An antibody against a DUF2533 protein, followed one change at a time

The most distinctive residue of this site is a phenylalanine. It lies on a helical surface made mostly of polar and charged residues: glutamates, lysines, histidines and a glutamine. An antibody that settles here has to cover one greasy aromatic patch and also satisfy many charges around it. The target is a DUF2533 domain-containing protein from Bacillales. The binder is an antibody Fv, a heavy and a light variable domain. Every structure and every verdict on binding below was computed, and nothing was tested at the bench.

Target sequence: MRILPTVYKAKSEIARLEKYVFLAESYGEQTLEKQIIKHYAYIGSISKTVAHLNEKRANEGLAPIELSYAKEVIQSKPADALHRMVRTRYRQKMRHLQY

Starting design, heavy then light: VH: EVKLEESGGGLVQPGGSMKLSCAASGFSIEYQGIDWVRQSPEKGLEWVAEIQSKKYNFAIHYAESVKGRFTVSRDDSKSSVYLQMNSLRAEDTGIYYCSGGRGAYWGQGTLVTVSA VL: QVVLTQSPGIMSASPGEKVTITCSASSSVSSMYWFQQKPGTSPKLWIYSTSNLVSGVPARFRGSGSGTSYSLTISRMEAEDAATYYCQQKTYYPKTFGGGTKLEIK

The two are predicted to dock like this:
Amino acid sequence: MRILPTVYKAKSEIARLEKYVFLAESYGEQTLEKQIIKHYAYIGSISKTVAHLNEKRANEGLAPIELSYAKEVIQSKPADALHRMVRTRYRQKMRHLQY
Amino acid sequence: EVKLEESGGGLVQPGGSMKLSCAASGFSIEYQGIDWVRQSPEKGLEWVAEIQSKKYNFAIHYAESVKGRFTVSRDDSKSSVYLQMNSLRAEDTGIYYCSGGRGAYWGQGTLVTVSA
Amino acid sequence: QVVLTQSPGIMSASPGEKVTITCSASSSVSSMYWFQQKPGTSPKLWIYSTSNLVSGVPARFRGSGSGTSYSLTISRMEAEDAATYYCQQKTYYPKTFGGGTKLEIK
């Protein structure tokens, strides 16, 4: 259970999260890389993101994505603000798991 | 390219029915709500309806002026949203837009004219 | 429902002038959205969540406000800024728009 933040810290986090939601919901999916980034922002698990995208790709006759490629995309140099935010989340998750 | 495209507008008599379609490309609608907004010289921009994503059980809200006459629906597998309009009135005349991405995406609009 | 009253309804500004458009809400809302519309085109989101410029919007634009009072400011008017501007609240259903402010260049 996380400790309740101070009111000013809570207001700052609300503002940050509002930007995050807008960036995710207005994010285009014109490229496979953008699809990976956007769907990862919503799903929160790279493996589940890949599974979801591969289901859609199979229905469209496209080759499946490998998990290693999706990880590479997330970790690559951020192309935009949403990409940076999800890379930060991924890196924080990976540090947490390194015990 | 990210694109929303409305279709199905035209001329209709009062009391008639019409179905509008909104097709999305380059943009997934599965995670978010889609709005219908109309515009007329008399009333300016007027929000009409919203259908929420699956996460929110596809919850629907209507403007009071259209409740009971209009039905919104969506088919995420076709990246499409629909507006069924029944019992049309002259005051329903306007350009109908679909909007997504929290307002970042708007179609070109489709004109609905309700006239005897 | 929350009524949004924009002021002024129409105004003119010379190049380089500071422009302020206001949006007053009949009850407190959590944020405001601003749209730009030019004749014959769909509205474009210009400012989201009160103060955030949409990517590509010139830095001379600024959004501010809270509660019942919100504004869009252009620090120095340019000819391309001539358009109609609408505010929108999405805090409460029904979602509502302001009546618009037509901004003309002198």
């Amino acid at each position: 259970m996380r400790i309740l933040p101070t009111v000013y810290k809570a207001k700052s986090e609300i503002a940050r999260l509002e930007k995050y939601v807008f960036l995710a919901e207005s994010y285009g999916e014109q490229t496979l890389e953008k699809q990976i980034i956007k769907h990862y922002a919503y799903i929160g698990s790279i493996s589940k993101t890949v599974a979801h995208l591969n289901e859609k790709r199979a229905n469209e006759g496209l080759a499946p994505i490998e998990l290693s490629y999706a990880k590479e995309v997330i970790q690559s140099k951020p192309a935009d603000a949403l990409h940076r935010m999800v890379r930060t989340r991924y890196r924080q998750k990976m540090r947490h798991l390194q015990y | 390219e990210v694109k929303l495209e409305e279709s199905g507008g035209g001329l209709v008599q009062p009391g008639g029915s019409m179905k509008l379609s909104c097709a999305a490309s380059g943009f997934s609608i599965e995670y978010q709500g889609i709005d219908w907004v109309r515009q007329s010289p008399e009333k300016g921009l007027e929000w009409v309806a919203e259908i929420q994503s699956k996460k929110y059980n596809f919850a629907i809200h209507y403007a009071e002026s259209v409740k009971g006459r209009f039905t919104v629906s969506r088919d995420d597998s076709k990246s499409s949203v629909y507006l069924q309009m029944n019992s049309l009135r002259a005051e329903d005349t306007g350009i109908y837009y679909c909007s997504g991405g929290r307002g970042a995406y708007w179609g070109q609009g489709t004109l609905v004219t309700v006239s005897a | 429902q929350v009524v949004l009253t924009q002021s002024p309804g129409i105004m003119s500004a010379s190049p380089g002038e500071k422009v302020t458009i206001t949006c007053s809400a009949s009850s407190s809302v959590s944020s405001m959205y601003w749209f730009q519309q030019k004749p014959g085109t769909s509205p474009k989101l210009w400012i989201y969540s009160t103060s955030n410029l949409v990517s590509g919007v010139p830095a001379r634009f600024r959004g501010s406000g809270s509660g019942t009072s919100y504004s869009l400011t252009i620090s120095r008017m340019e000819a391309e800024d001539a358009a109609t501007y609408y505010c929108q609240q999405k805090t409460y259903y029904p979602k509502t728009f302001g009546g618009g402010t037509k901004l003309e260049i002198k």

Numbering runs straight along each chain, so it will not match the usual antibody schemes. The phenylalanine is target Phe22. In the starting model, light Tyr48 and light Leu45, both framework residues, rested against it, and so did heavy Arg102 from the third heavy loop, CDR-H3. Heavy Tyr105, also in CDR-H3, covered target Ser26. The first heavy loop, CDR-H1, reached across to Glu29, His39, His52 and Lys56 of the target. At each step below, changes were made to the best design so far, called the parent.

Step 1 was Y31M in the heavy chain. Tyr31 sits in CDR-H1, where it hydrogen-bonded to target His39 and lay against His39 and Tyr42. Binding after Y31M was predicted to be weaker, so the parent stayed. Met31 still covered His39 and Tyr42, but the hydrogen bond was gone, probably because methionine lacks tyrosine's hydroxyl. Contacts from heavy Val2 to Gln30 and from heavy Gln32 to the backbone of Glu25 also disappeared.

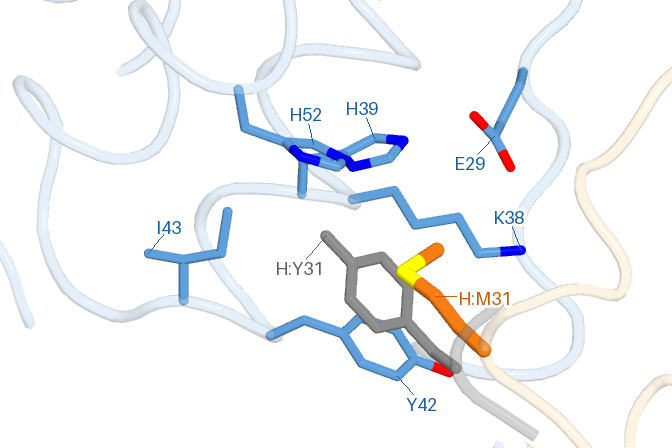
Heavy Y31M beside target His39 and Tyr42, with the old side chain in gray, the new one in orange and the target's residues in blue. Throughout, dashed lines are the polar contacts of just the one model drawn; a bond that most other predictions lack is treated as absent in the text.

Step 2 was Y48S in the light chain. Tyr48 is a framework residue whose ring lay over target Lys19 and Phe22. The model output for Y48S was severely impaired binding to the target, and the parent stayed. The prediction no longer settled on a trustworthy arrangement, so there are no new contacts to read. A likely reason is that serine is too small and polar to replace an aromatic ring against Phe22.

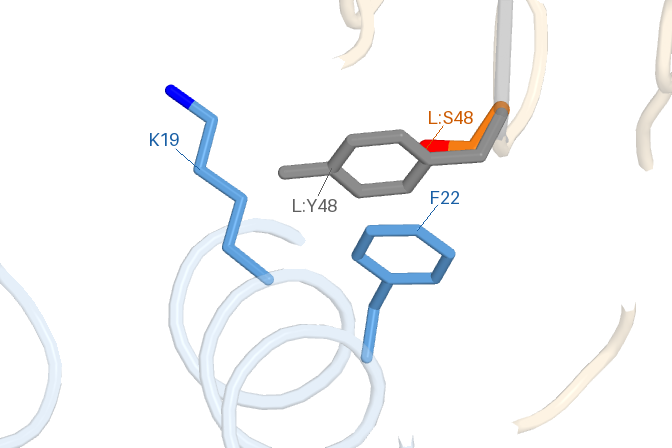
Light Y48S, laid onto the earlier design's pose, near target Lys19 and Phe22.

Step 3 paired heavy Y31V with light Y48F. Tyr31 still had its hydrogen bond to His39 and its packing on His39 and Tyr42, and light Tyr48 still covered Lys19 and Phe22. Computed against the parent, Y31V/Y48F came out negative for binding, and the parent stayed. Phe48 kept both of the tyrosine's contacts, whereas Val31 reached only Tyr42. That points to the shorter, nonpolar valine as the likelier weak spot, although the pair was never separated.

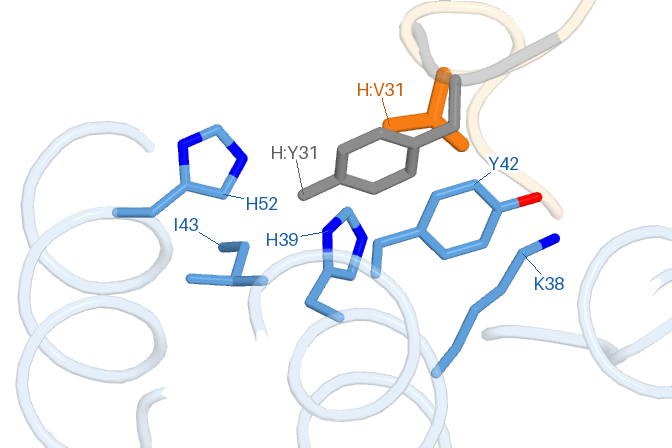
Heavy Y31V facing target His39 and Tyr42.

Step 4 paired heavy R102S with light S30R. Arg102, in CDR-H3, lay against target Val21, Phe22 and Glu25 and formed a salt bridge with Glu25. Light Ser30, in the first light loop, CDR-L1, had no steady contact. The predicted grip of the R102S/S30R variant on the target tightened, and it became the new parent. Ser102 kept a hydrogen bond to Glu25 and some contact with Phe22, while Arg30 just reached Glu18. The contacts do not explain the gain well, since a salt bridge was lost. Attraction between the new arginine and the acidic Glu18 may have helped, but the two changes cannot be told apart.

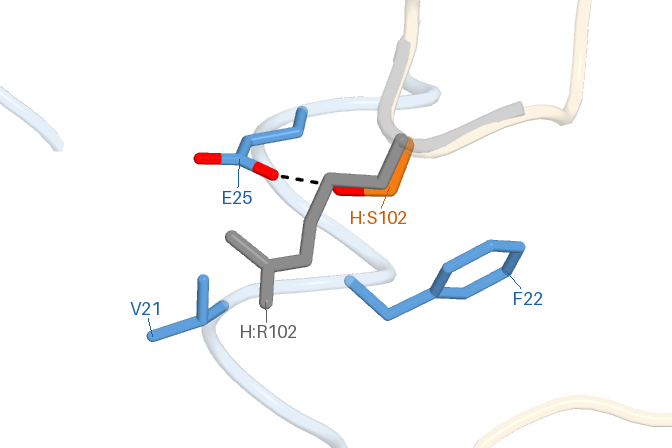
Heavy R102S near target Val21, Phe22 and Glu25.

Step 5 paired G101L with Y105S, both in CDR-H3 of the heavy chain. Gly101 only brushed target Phe22, Glu25 and Ser26. Tyr105 covered Ser26, and its side chain hydrogen-bonded to that residue's backbone. The interface of G101L/Y105S was predicted to be likely worse than the parent's, so the parent stayed. Leu101 gained packing on Glu25 and Ser26, but Ser105 touched nothing steadily, and heavy Ala104 also came away from Ser26. The small serine probably could not reach where the tyrosine had, though the leucine may share the blame.

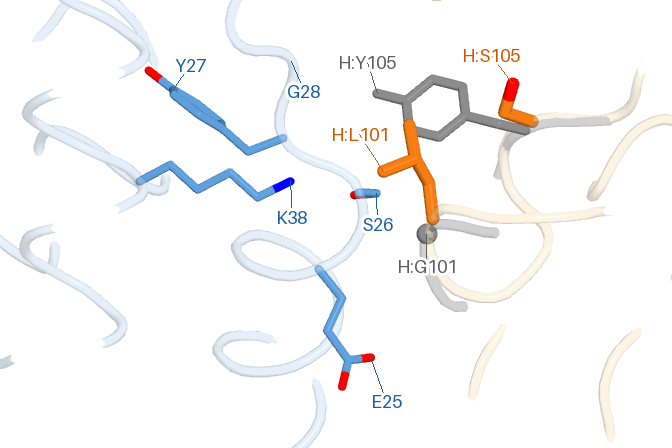
Heavy G101L and Y105S near target Glu25 and Ser26.

Step 6 was F58Y in the heavy chain. Phe58 belongs to the second heavy loop, CDR-H2, and had no steady contact with the target. Relative to the parent, F58Y did not noticeably alter the predicted association, and the parent stayed. Tyr58 made no steady contact either, which fits a residue sitting away from the interface.

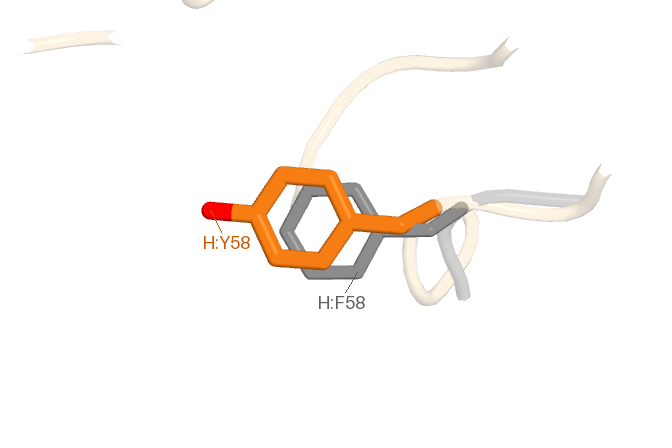
Heavy F58Y, with no target residue close enough to be drawn.

Step 7 was K55F in the heavy chain. Lys55, also in CDR-H2, made no steady contact with the target. Binding after K55F was predicted to be stronger, and the variant became the new parent. Phe55 now lay against target Lys38, His39 and Tyr42. Around it CDR-H1 shifted: heavy Tyr31 hydrogen-bonded to His52 and, through its backbone, to Lys38, and heavy Tyr56 bonded to Glu25. In exchange, the backbone bonds from heavy Gly26 and Ser28 to Glu29 were lost, as was the bond from heavy Glu30 to His52. The likely reason for the gain is that an aromatic ring suits His39 and Tyr42 better than a lysine, whose charge would also be repelled by Lys38.

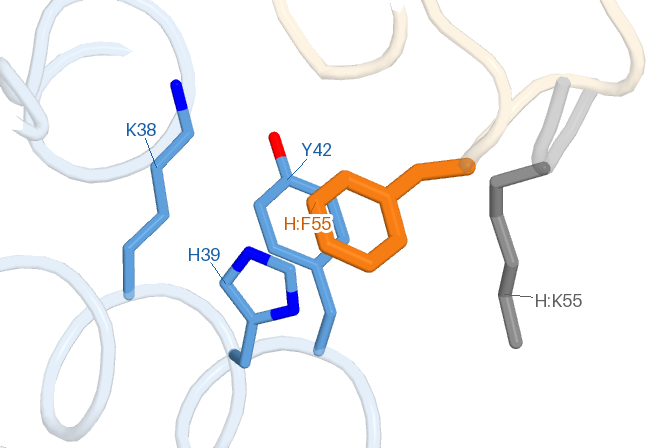
Heavy K55F with target Lys38, His39 and Tyr42, the old binder laid onto the new pose.

Step 8 joined three neighbors in CDR-H1 of the heavy chain: S28N/E30Y/Y31M. Ser28 only grazed target Glu29 and Lys56. Glu30 held a salt bridge with Lys56. Tyr31 lay against His39 and His52, with a side-chain bond to His52 and a backbone bond to Lys38. The model output for S28N/E30Y/Y31M was improved binding to the target, and the trio became the new parent. Asn28 bonded to Glu29 and Lys56, and its backbone bonded to Glu29 as well. Tyr30 hydrogen-bonded to His39 and His52 and lay over His52 and Lys56, while Met31 covered Glu29, Lys38, His39 and Tyr42. The bond between the backbones of heavy Gly26 and Glu29 returned. Tyr30 may have taken over the polar, aromatic role that Tyr31 had held, leaving methionine to fill space. That would square with step 1, where Y31M came without such a partner, but the three were not tested singly.

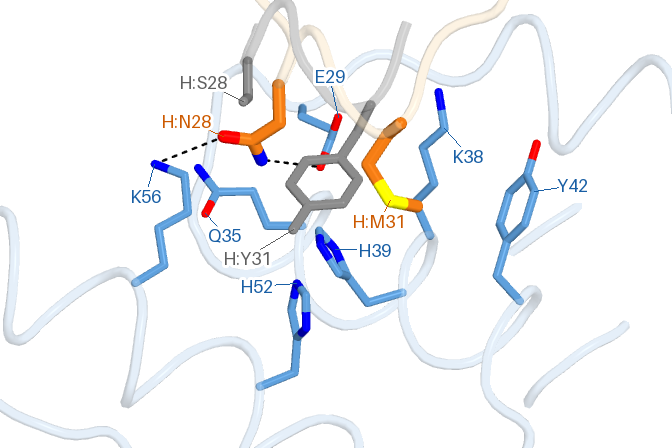
Heavy S28N and Y31M among target Glu29, Lys38, His39, Tyr42 and Lys56.

Step 9 combined heavy Y30N and G101L with light Y48L. Tyr30 held His39, His52 and Lys56 as just described, Gly101 grazed Phe22, Glu25 and Ser26, and light Tyr48 lay over Lys19 and Phe22. Computed against the parent, Y30N/G101L/Y48L was strongly negative for binding, and the parent stayed. No dependable arrangement emerged, so no new contacts can be described. Two aromatic rings were lost at once, which may be reason enough, but the share of each change is unknown.

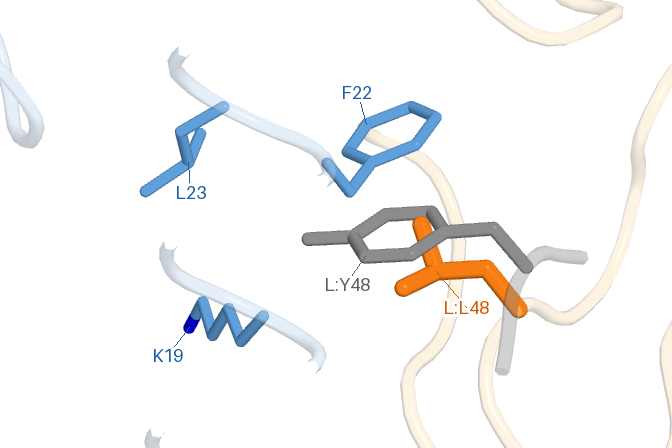
Light Y48L near target Lys19 and Phe22.

Step 10 combined Q52K and S53G in CDR-H2 with G103S in CDR-H3, all in the heavy chain. None of the three original residues had a steady contact with the target. The predicted grip of the Q52K/S53G/G103S variant loosened, and the parent stayed. The new residues touched nothing steadily either, yet Asn28 lost its side-chain bonds to Glu29 and Lys56, and Tyr30 lost its bond to His39. Heavy Gln32 gained contacts with Glu25 and Tyr42. Glycine is more flexible than other residues, so swapping it in or out may have disturbed the loops, but the contacts cannot say which change mattered.

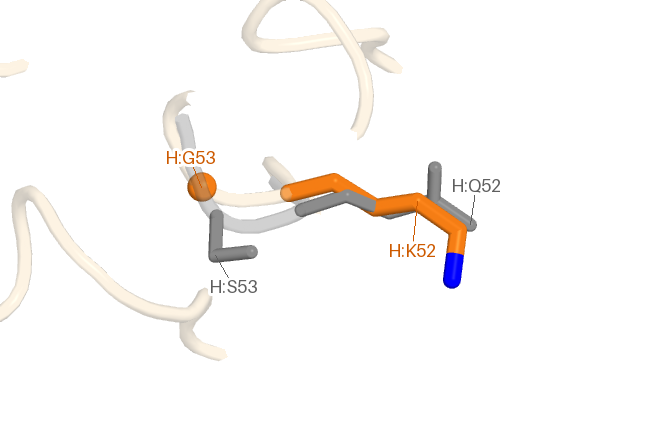
Heavy Q52K and S53G, with no target residue close enough to be drawn.

Step 11 paired S31K in CDR-L1 with T50A in the second light loop, CDR-L2. Ser31 only skimmed target Glu18, and Thr50 had no steady contact. The interface of S31K/T50A was predicted to be likely equal to the parent's, and the parent stayed. Neither new residue held the target steadily, so the lysine's charge apparently found no firm use beside Glu18.

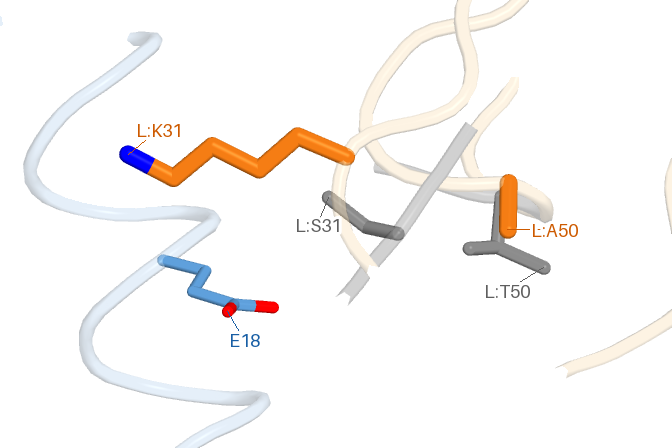
Light S31K and T50A near target Glu18.

Step 12 repeated those two light-chain changes and added heavy Q52K. As before, Ser31 only skimmed Glu18, while heavy Gln52 and light Thr50 had no steady contact. Relative to the parent, Q52K/S31K/T50A did not noticeably alter the predicted association, and the parent stayed. This time Lys31 did lie against Glu18, but without a predicted salt bridge, which may be why it added little.

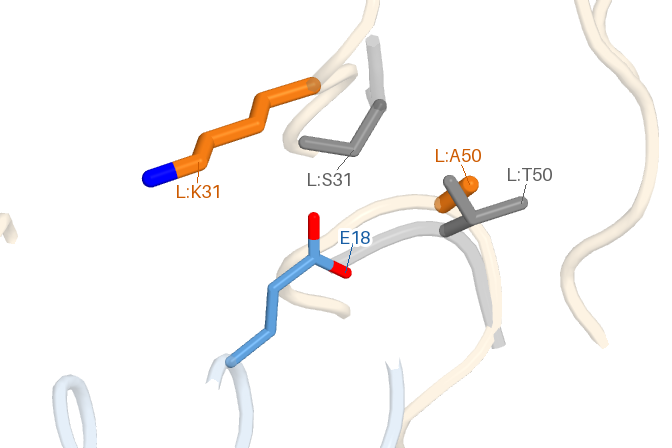
Light S31K and T50A near target Glu18, in the variant that also carries heavy Q52K.

Step 13 was N28V in the heavy chain. Asn28, in CDR-H1, lay against target Glu29 and Lys56, with side-chain bonds to both and a backbone bond to Glu29. Binding after N28V was predicted to be weaker, and the parent stayed. Val28 only packed, on Glu29 and Gln35, and Tyr30 lost its contacts with His52. The likely reason is that valine's nonpolar side chain cannot hydrogen-bond to the charged pair.

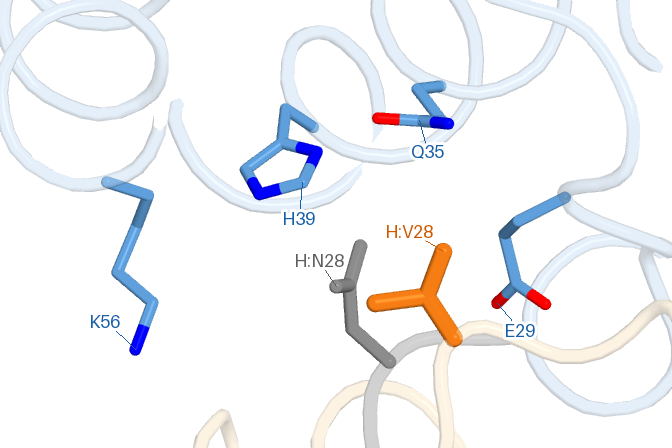
Heavy N28V near target Glu29, Gln35 and Lys56.

Step 14 paired heavy Y105S with light R30L. Tyr105 still covered Ser26 and bonded to its backbone. Light Arg30, which had only just reached Glu18 when it was introduced, now packed on it and formed a salt bridge with it. The model output for Y105S/R30L was impaired binding to the target, and the parent stayed. Ser105 had no steady contact, and Leu30 merely grazed Glu18, though light Ser31 gained a hydrogen bond there. Leucine carries no charge to pair with the glutamate, so both changes plausibly cost something.

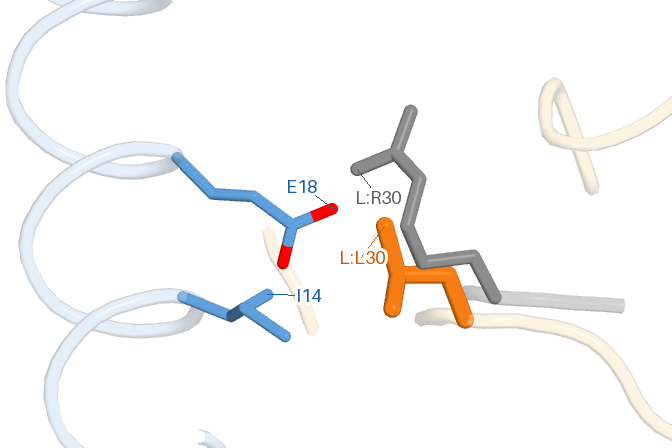
Light R30L near target Glu18.

Step 15 was Y30A in the heavy chain. Tyr30 hydrogen-bonded to target His39 and His52 and lay over His52 and Lys56. Computed against the parent, Y30A came out negative for binding, and the parent stayed. Ala30 touched nothing steadily, and Gly26 and Asn28 lost bonds to Glu29. New bonds from heavy Met31, Gln32 and Tyr56 evidently did not make up for this. Alanine has neither ring nor hydroxyl, which probably explains the loss.

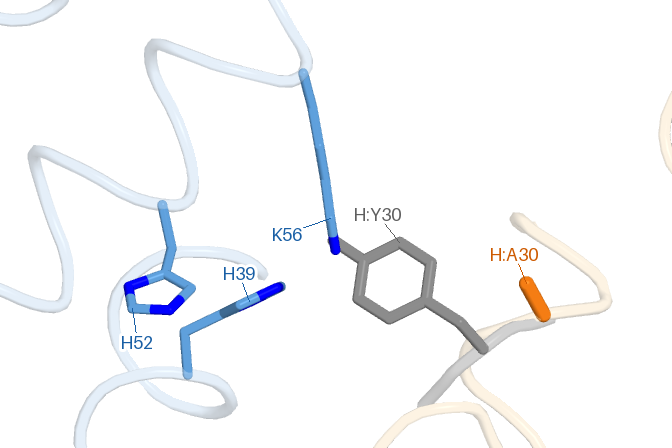
Heavy Y30A near target His39, His52 and Lys56.

Step 16 combined Q32T, Q52K and F58Y in the heavy chain. Gln32, in CDR-H1, only brushed target Glu25 and Lys38, and the other two residues had no steady contact. The predicted grip of the Q32T/Q52K/F58Y variant neither tightened nor loosened, and the parent stayed. Thr32 brushed Lys38 alone. Elsewhere the backbone bonds from Gly26 and Asn28 to Glu29 went, while Tyr56 gained contacts with Glu25 and Tyr42 and Ala104 packed on Ser26. These shifts may have roughly balanced.

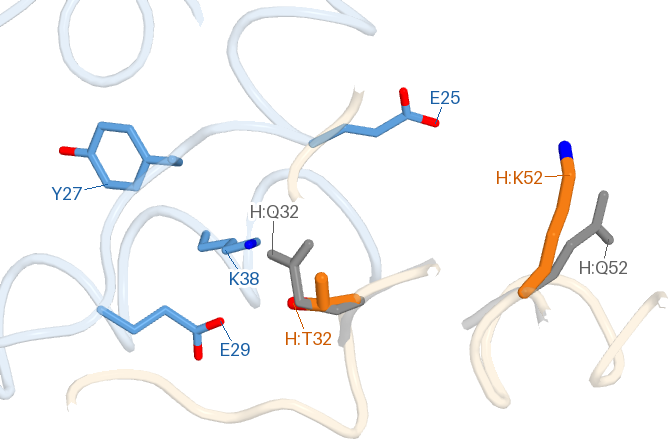
Heavy Q32T and Q52K near target Glu25 and Lys38.

Step 17 was K90H in the light chain. Lys90, in the third light loop, CDR-L3, had no steady contact with the target. The interface of K90H was predicted to be likely equal to the parent's, and the parent stayed. His90 made no steady contact either, as expected if the position lies outside the interface.

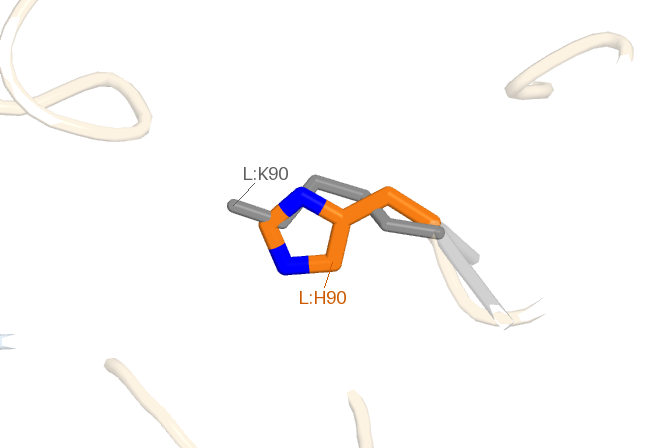
Light K90H, with no target residue close enough to be drawn.

The best design overall was therefore the parent that came out of step 8. It carries heavy S28N, E30Y, Y31M, K55F and R102S and light S30R, and it was predicted to bind far better than the starting design.

Final design, heavy then light: VH: EVKLEESGGGLVQPGGSMKLSCAASGFNIYMQGIDWVRQSPEKGLEWVAEIQSKFYNFAIHYAESVKGRFTVSRDDSKSSVYLQMNSLRAEDTGIYYCSGGSGAYWGQGTLVTVSA VL: QVVLTQSPGIMSASPGEKVTITCSASSSVRSMYWFQQKPGTSPKLWIYSTSNLVSGVPARFRGSGSGTSYSLTISRMEAEDAATYYCQQKTYYPKTFGGGTKLEIK

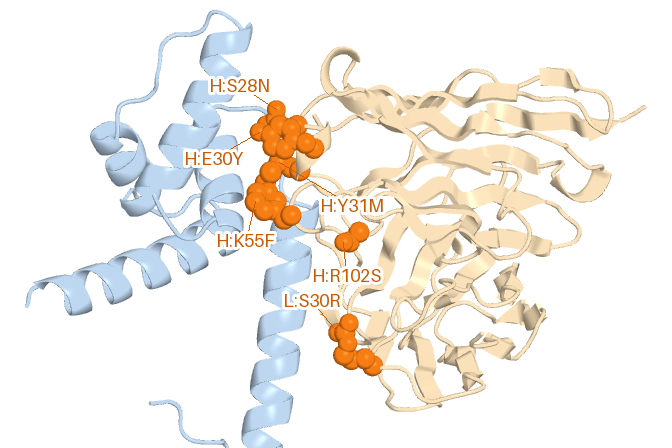
The whole final complex, target in pale blue and binder in pale orange, with the side chains that differ from the start as orange spheres.

What does this target want from a binder? Around Phe22, the predictions favor an aromatic residue at light 48. Serine there was predicted to be ruinous by itself, leucine appeared in a combination that failed badly, and phenylalanine kept the contacts but was tried only alongside a losing partner. Light Leu45 also rests on Phe22 and was never varied.

Over His39, Tyr42 and His52, the predictions favor rings and polar groups together. Phenylalanine at heavy 55 is the clearest case, since it was tested alone. Tyrosine at heavy 30 is supported by the loss on changing it to alanine. Methionine at heavy 31 did well only together with Asn28 and Tyr30, and was predicted to hurt in the starting design. At heavy 28, a side chain that can hydrogen-bond to Glu29 and Lys56 looks better than a greasy one.

Near Ser26, heavy Tyr105 seems worth keeping, as both variants with serine there were predicted to be weaker, though each carried a second change. Near Glu18, a positive charge at light 30 is reasonable, but its benefit was never isolated. Nor was that of serine at heavy 102. Leucine at heavy 101 appeared only in losing combinations and is best treated with caution.

Positions without steady contact, such as heavy 58 and light 90, tolerated the changes tried, so they offer little to gain. Step 10 is the warning: changes at residues that never touch the target can still come with a predicted loss.